Interviewer: Which surface does the binder cover on this target, a putative CheA signal transduction histidine kinase from Ligilactobacillus equi?

Designer: A patch made mostly of strands and loops. The structures and binding effects here all come from computation, not measurement.

Interviewer: The target sequence, possibly a single domain, is: MLVNEFLQASQGLDGKRQVVWKNEKEQYQALTRLQSQSQGYQLITSEDGGITLNDLRIKLQALSKDEHLFLPDERPLLGYQIFHPTIICLN

The starting nanobody, numbered sequentially like the target, is: QVQLVESGGGLVQAGGSLRLSCAASGFIGNAIELAWYRQAPGKEREWVAAITKAGNIIKYADSVKGRFTISRDNAKNTVYLQMNSLKPEDTAVYYCYVLSGREYWGQGTQVTVSA

Co-folded model of the target and the binder:
Amino acid sequence: MLVNEFLQASQGLDGKRQVVWKNEKEQYQALTRLQSQSQGYQLITSEDGGITLNDLRIKLQALSKDEHLFLPDERPLLGYQIFHPTIICLN
Amino acid sequence: QVQLVESGGGLVQAGGSLRLSCAASGFIGNAIELAWYRQAPGKEREWVAAITKAGNIIKYADSVKGRFTISRDNAKNTVYLQMNSLKPEDTAVYYCYVLSGREYWGQGTQVTVSA
């Protein structure tokens, strides 16, 4: 998924949602930052902290709109799921 | 593994107050989300209040905003729901929820608000 595609697809969602992903062991982890790589930007997890959807939007708006986004395991970002009002889970 | 045990439910007249507690068997200080849900008879379970880790954001459902307060005490591994100005429509089983790697649910505590 491209940066601009994510920004468009998530438009109108509450920006206070915490951004998470579910790893291959079916465990949720907070996403904390972006890291450059050769093919775009990778979402990174940490035990400490987390980002909101607004925090992520601000970071993405500073990037090239035609770059690809990657999950922490280097898979391409394909979309998101909403399972309650306070979380967005990237997939 | 985290076990969640709710307490503090009961019968109260409209306009009254209750404080729910959720004791966790494990450390909740790193939880992604701490929340309360409720389920009234014949209705779907609904979200009530949450604390999320990112920015320490606290959110409430519109139906409880200004009346309910979610809080936590990390030293006691406990989440609270202070419920004020209770209404009969608040009658439900209240469930504690923790997102910490996995989703954890308590067994629930009954709150009944009589006219």
């Amino acid at each position: 998924m491209l940066v601009n595609e994510f920004l468009q697809a998530s438009q109108g969602l509450d920006g206070k949602r915490q951004v998470v992903w579910k790893n291959e062991k079916e465990q949720y982890q907070a996403l904390t930052r972006l890291q450059s790589q050769s093919q775009g930007y990778q979402l990174i997890t940490s035990e400490d902290g987390g980002i909101t959807l607004n925090d992520l939007r601000i970071k993405l708006q500073a990037l090239s709109k035609d770059e690809h986004l990657f999950l922490p395991d280097e898979r391409p970002l394909l979309g998101y799921q909403i399972f309650h009002p306070t979380i967005i889970c990237l997939n | 593994q985290v076990q969640l045990v709710e307490s503090g439910g009961g019968l109260v007249q409209a306009g009254g107050s209750l404080r729910l507690s959720c004791a966790a068997s494990g450390f909740i200080g790193n939880a992604i989300e701490l929340a309360w849900y409720r389920q009234a008879p014949g209705k779907e379970r609904e979200w009530v209040a949450a604390i999320t880790k990112a920015g320490n954001i606290i959110k409430y459902a519109d139906s409880v905003k200004g009346r309910f307060t979610i809080s936590r005490d990390n030293a006691k591994n406990t989440v609270y729901l202070q419920m004020n100005s209770l209404k009969p429509e608040d009658t439900a089983v209240y469930y504690c929820y923790v997102l910490s790697g996995r989703e954890y649910w308590g067994q629930g505590t009954q709150v009944t608000v009589s006219a």

Would N30K be predicted to bind better or worse than this parent sequence?

Designer: Better. In CDR1, N30 has no steady contact, while lysine just reaches the target's E47 and D48. A positive charge plausibly suits that acidic loop. K30 is carried forward.

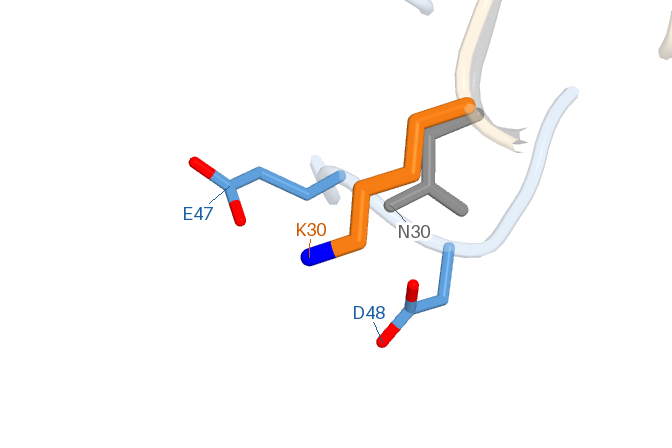
N30K beside target E47 and D48, with the old side chain gray, the new one orange and target residues blue. Dashes in these pictures mark polar contacts in a single prediction; only those that persist from model to model count as bonds in the text.

Interviewer: Does Y97R give the target a stronger predicted partner?

Designer: No, a far weaker one. Y97, at the base of CDR3, only brushes target F83 and H84, yet with arginine no reliable binding pose emerges. Such light contact doesn't explain so large a loss.

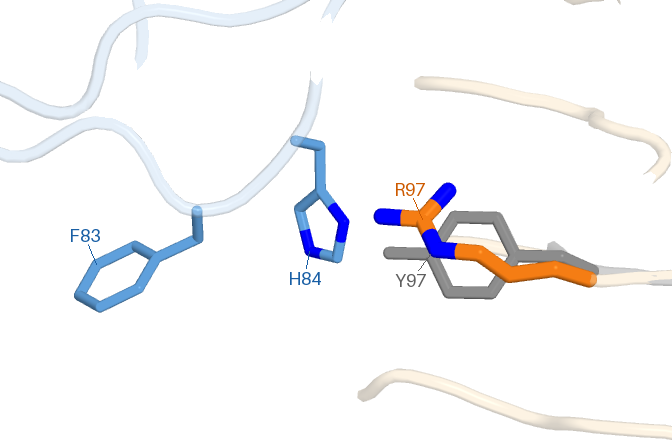
Y97R with target F83 and H84.

Interviewer: Are K53Y and Y97N together likely to harm binding?

Designer: Yes, severely, by prediction. In CDR2, K53 hydrogen-bonds through its backbone to target Q18 and also bonds to the backbone of E47. The variant gives up that lysine and the ring at 97, and its placement becomes uncertain. Either mutation could be responsible.

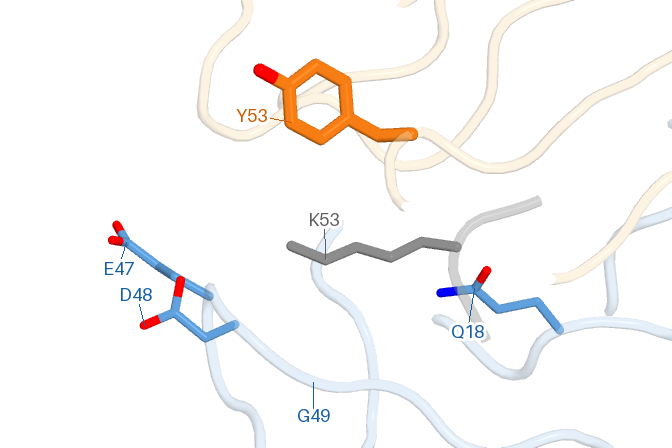
K53Y with target Q18 and E47 to G49, the variant laid onto the parent's pose.

Interviewer: Describe the change in predicted affinity from I32M with R102D.

Designer: It falls sharply. CDR1's I32 rests against target Q18, V20, Y28 and Q29. Methionine keeps the latter two and adds A30, while binder K53 loses its backbone bond to Q18. In CDR3, aspartate puts a negative charge near target E26, which arginine grazed. Poorer packing or repulsion could each contribute.

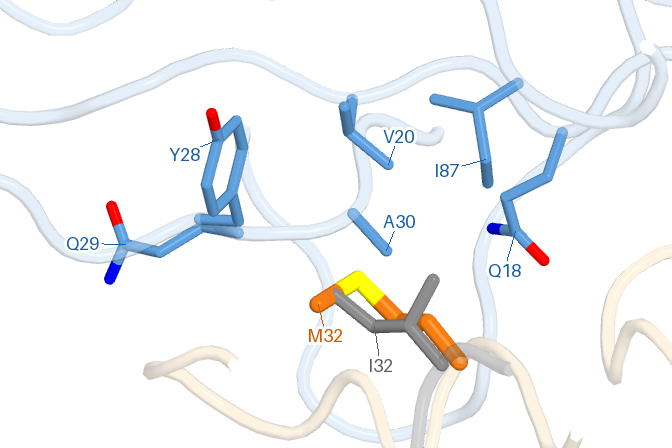
I32M with target Q18, V20 and Y28 to A30.

Interviewer: Would Y97F plus L99Y bind better or worse in the model?

Designer: Far worse. CDR3's L99 lies against target Y28. With a bulkier ring there and no hydroxyl at 97, the binder finds no dependable pose. This step can't separate the two effects.

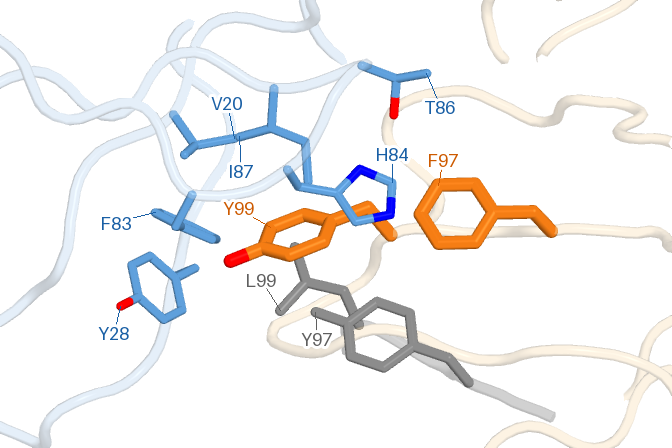
L99Y and Y97F with target Y28, F83, H84 and nearby residues.

Interviewer: Do E33L, Y97I and L99E make a stronger predicted partner?

Designer: No, a much weaker one, without a credible pose. Leucine cannot reproduce the hydrogen bond from CDR1's E33 to target T86, position 97 loses its ring, and a charge replaces the leucine against target Y28. Any of these might hurt.

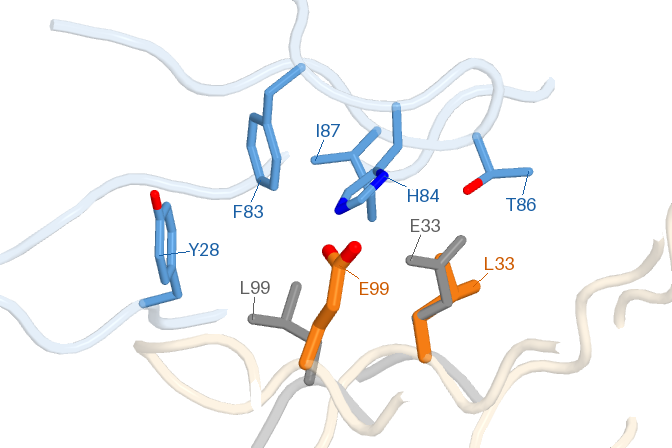
E33L and L99E with target Y28, H84 and T86, the variant laid onto the parent's pose.

Interviewer: Is E33K with K53Y likely to be harmful?

Designer: Yes, the prediction is far worse, and the pose is again unresolved. The pair reverses the charge of the residue bonding to target T86 and removes the lysine reaching E47. The parent sequence still carries only N30K.

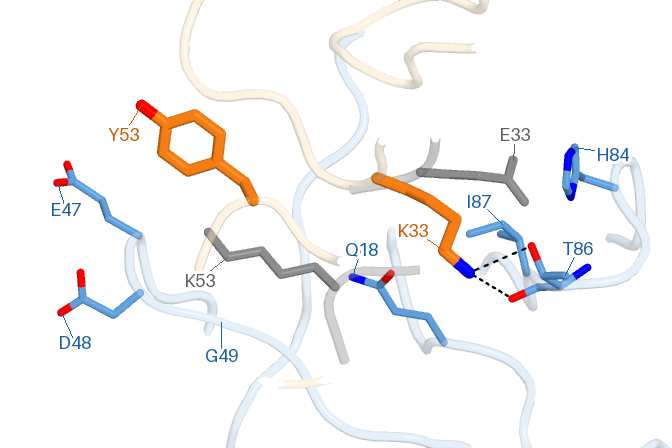
E33K and K53Y with target Q18, E47, H84 and T86.

Interviewer: How does predicted affinity respond to K53R and R102Y?

Designer: It rises. R53 keeps the backbone bond to target Q18, bonds to the backbones of S46, E47 and G49, and leans on D48. Arginine's several hydrogen-bond donors seem well suited to that loop. Y102 goes beyond arginine's glancing contact, bonding to target K25's backbone and lying against E26 and Q27. Binder I32 also trades packing on Q18 and V20 for a backbone bond to Q18 and contact with A30. Both mutations join the parent sequence, with credit unassigned.

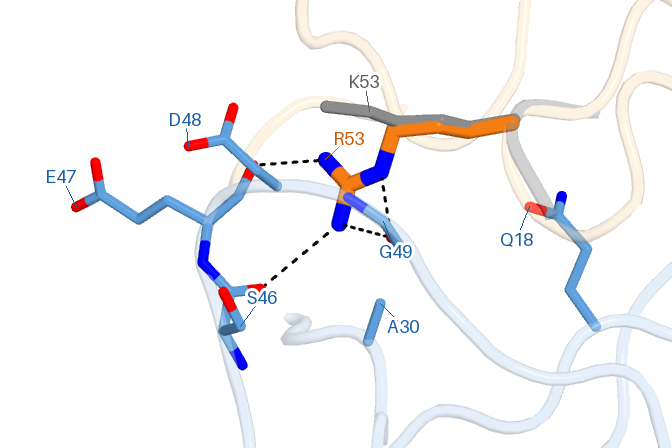
K53R with target Q18 and S46 to G49.

Interviewer: Would A50L be expected to bind better or worse than that parent?

Designer: Worse. CDR2's A50 hardly meets target T86. Leucine presses against P85 and T86, but the binder's framework W47 loses its own contact with T86. The larger side chain may simply displace a useful neighbour.

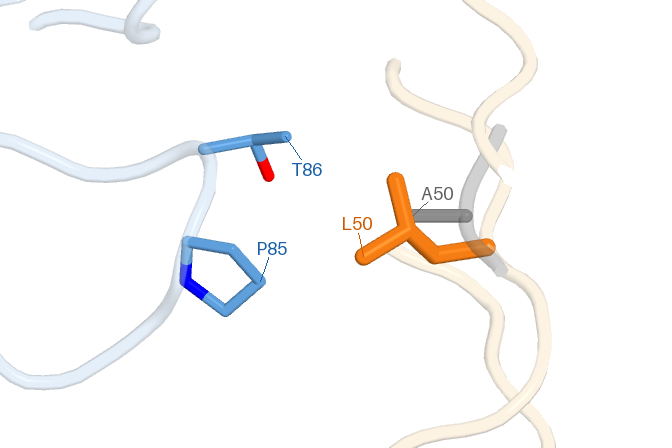
A50L with target P85 and T86.

Interviewer: Does G29S make a stronger partner in the prediction?

Designer: No, a roughly equivalent one. Neither residue at this CDR1 position touches the target steadily. Binder E33 gains a hydrogen bond to target H84 while Y37 and Y97 lose theirs, and R53 loses its backbone bond to Q18, with little net effect. Glycine stays.

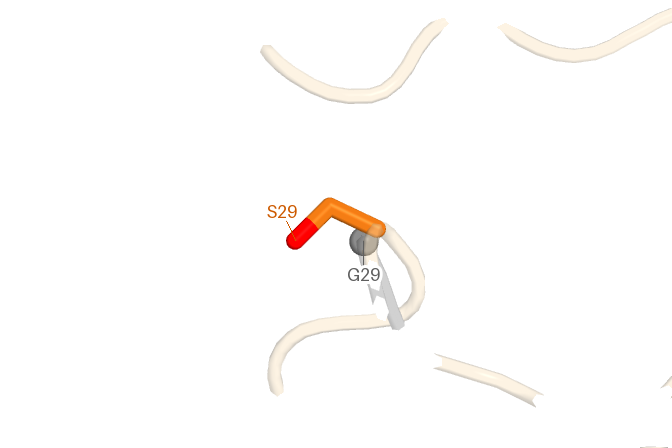
G29S, with no target residue close enough to draw.

Interviewer: Is A54R likely to harm binding?

Designer: Yes, the predicted loss is large. CDR2's A54 nestles against target Q18, G50 and I51, its backbone bonded to Q18. Arginine exchanges all that for a bond to D48's backbone, and binder I32 and R53 lose their backbone bonds to Q18 too. It probably needs more room than this spot offers.

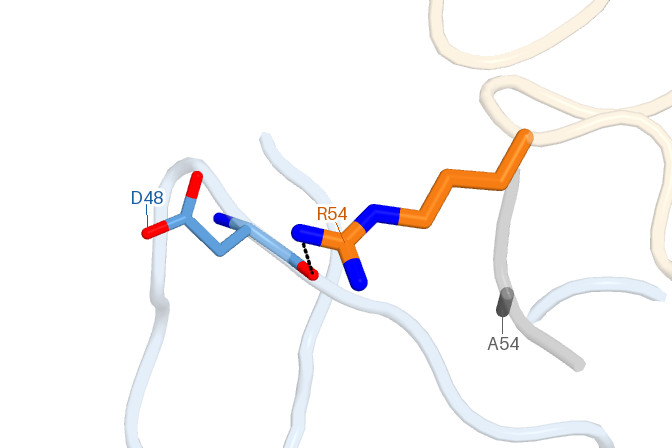
A54R with target D48, the old binder laid onto the new pose.

Interviewer: Describe the predicted affinity change from E33Y.

Designer: It drops steeply. Tyrosine stacks against target H84 and I87 but gives up glutamate's hydrogen bond to T86. Binder T52 bonds to T86 instead, yet I32's backbone bond to Q18 and R53's bond to S46 disappear. The ring seems to unsettle the surrounding interface.

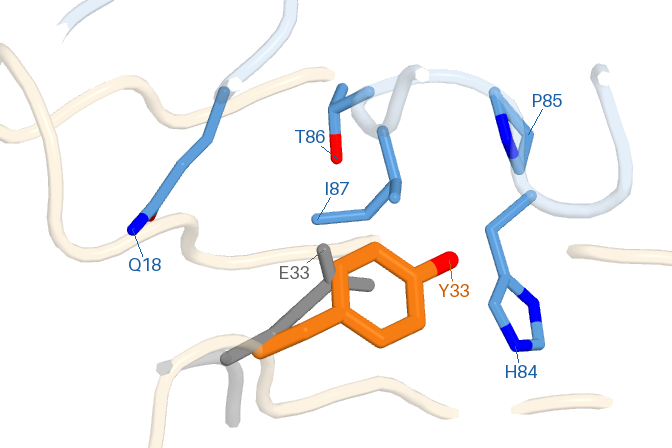
E33Y with target Q18 and H84 to I87.

Interviewer: Would G55K bind better or worse, as modelled?

Designer: Better. This CDR2 glycine merely skims the target's T52, whereas lysine forms a salt bridge with the target's D55, on a helix. That charge pairing is the likely benefit, though binder E33 also gains contact with I87. K55 enters the parent sequence.

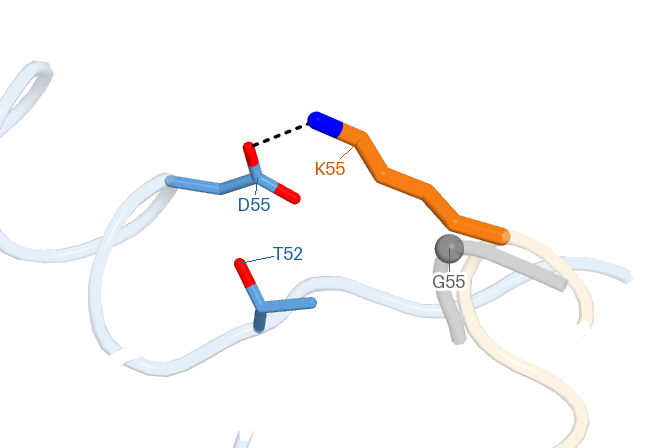
G55K with target T52 and D55.

Interviewer: Does A54P give a stronger predicted partner?

Designer: No, a far weaker one. Proline retains contact with target G50 but loses Q18 and I51. It has no backbone NH and constrains the loop, which may explain the missing bond to Q18. Binder I32 loses its Q18 bond as well, and K30 its salt bridge with E47.

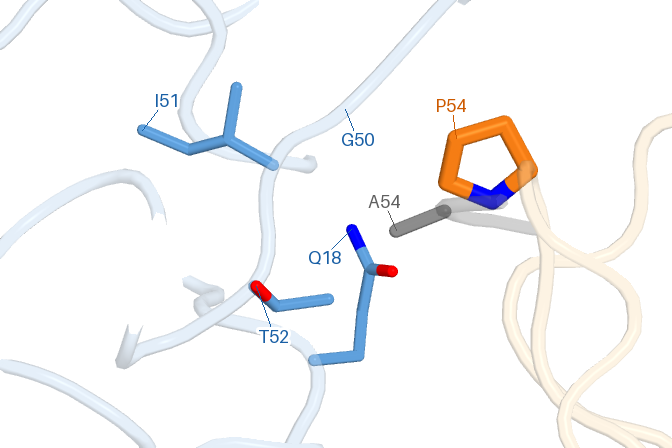
A54P with target Q18 and G50 to T52.

Interviewer: Is E33T likely to be harmful?

Designer: Yes, very, according to the prediction. Glutamate bonds to target T86 and rests on I87, while the shorter threonine only grazes those and H84. As with tyrosine, the I32 bond to target Q18 and the R53 bond to S46 go too. Glutamate's reach and hydrogen bonding both appear to matter.

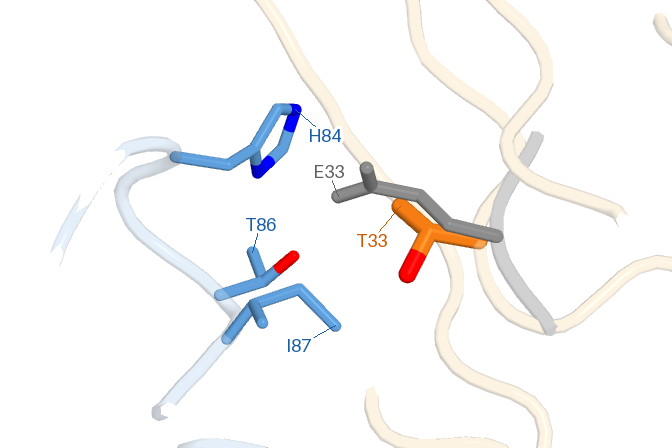
E33T with target H84, T86 and I87.

Interviewer: What does K55A do to predicted affinity?

Designer: It falls. Alanine has no lasting contact, so the salt bridge to target D55 goes, along with binder E33's packing on I87. This suggests that the earlier gain came from lysine's side chain, beyond simply replacing glycine.

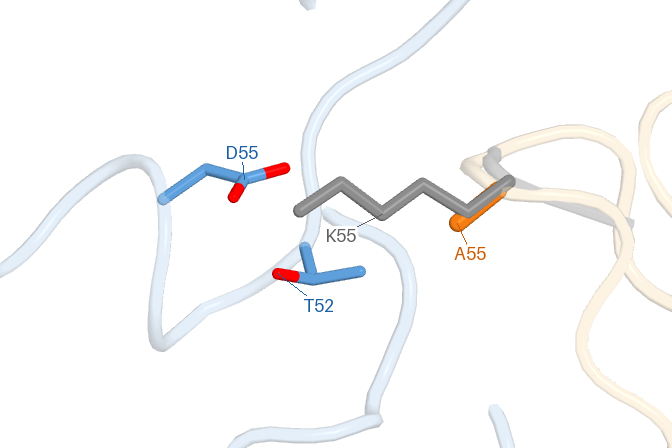
K55A with target T52 and D55.

Interviewer: Would I32L, I58K and K59N together be predicted to bind better or worse?

Designer: Better. L32 preserves the backbone bond to target Q18 and the packing on Y28, Q29 and A30. In CDR2, position 58 makes no steady contact either way. N59 gains a hydrogen bond to target K16 but surrenders lysine's salt bridge with D14 and contacts with P85 and T86. Binder K30 also loses its bridge to E47. The contacts don't readily explain the gain or single out a mutation. All three are kept.

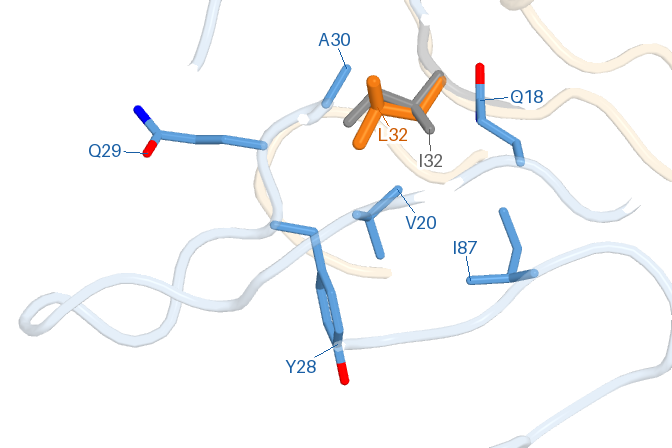
I32L with target Q18, V20 and Y28 to A30.

Interviewer: Does L32A yield a stronger predicted partner?

Designer: No, a far weaker one, with no trustworthy pose. Alanine probably cannot fill the space leucine occupies against target Y28, Q29 and A30, and that packing may be what positions the backbone to bond with Q18.

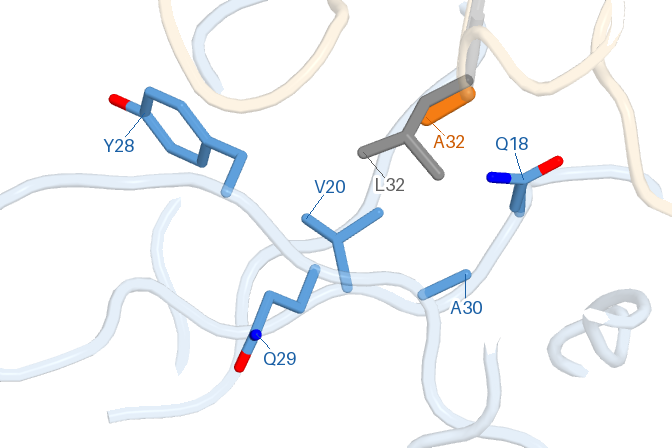
L32A with target Q18, V20 and Y28 to A30.

Interviewer: Which design comes out best overall?

Designer: The one carrying N30K, I32L, K53R, G55K, I58K, K59N and R102Y. It is predicted to bind far better than the start, with a confidently modelled interface: QVQLVESGGGLVQAGGSLRLSCAASGFIGKALELAWYRQAPGKEREWVAAITRAKNIKNYADSVKGRFTISRDNAKNTVYLQMNSLKPEDTAVYYCYVLSGYEYWGQGTQVTVSA

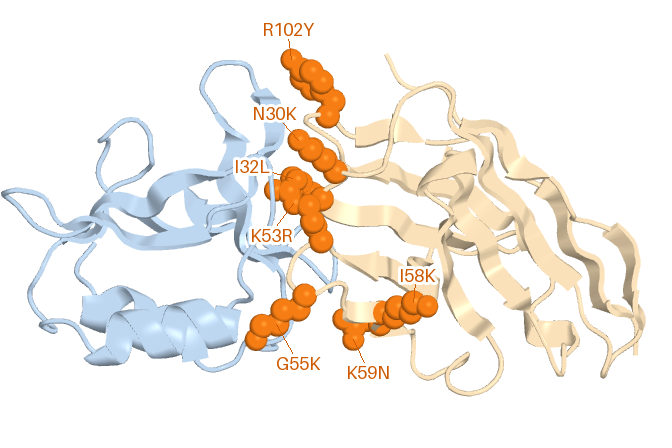
The final complex, target pale blue and binder pale orange, with side chains that differ from the start as orange spheres.

Interviewer: What does this target want from a binder?

Designer: The predictions favor backbone hydrogen bonds to target Q18 from binder positions 32, 53 and 54, supported by a branched hydrophobic residue at 32 and a small alanine at 54. They favor positive charges facing the acidic residues: K30 pairing with target D48, R53 holding the S46 to G49 loop, and K55 reaching D55. Against target T86, they favor glutamate at 33 and a small residue at 50 beside W47.

In CDR3, the best design keeps Y97, sets L99 and G101's backbone against target Y28, and lays Y102 along K25 to Q27. Support for R53, Y102 and N59 comes only from combined mutations.

The predictions argue against shrinking position 32 to alanine, enlarging 50, putting arginine or proline at 54, or replacing E33. Every variant lacking Y97 also fares far worse in the model, so even a lightly touching residue deserves caution.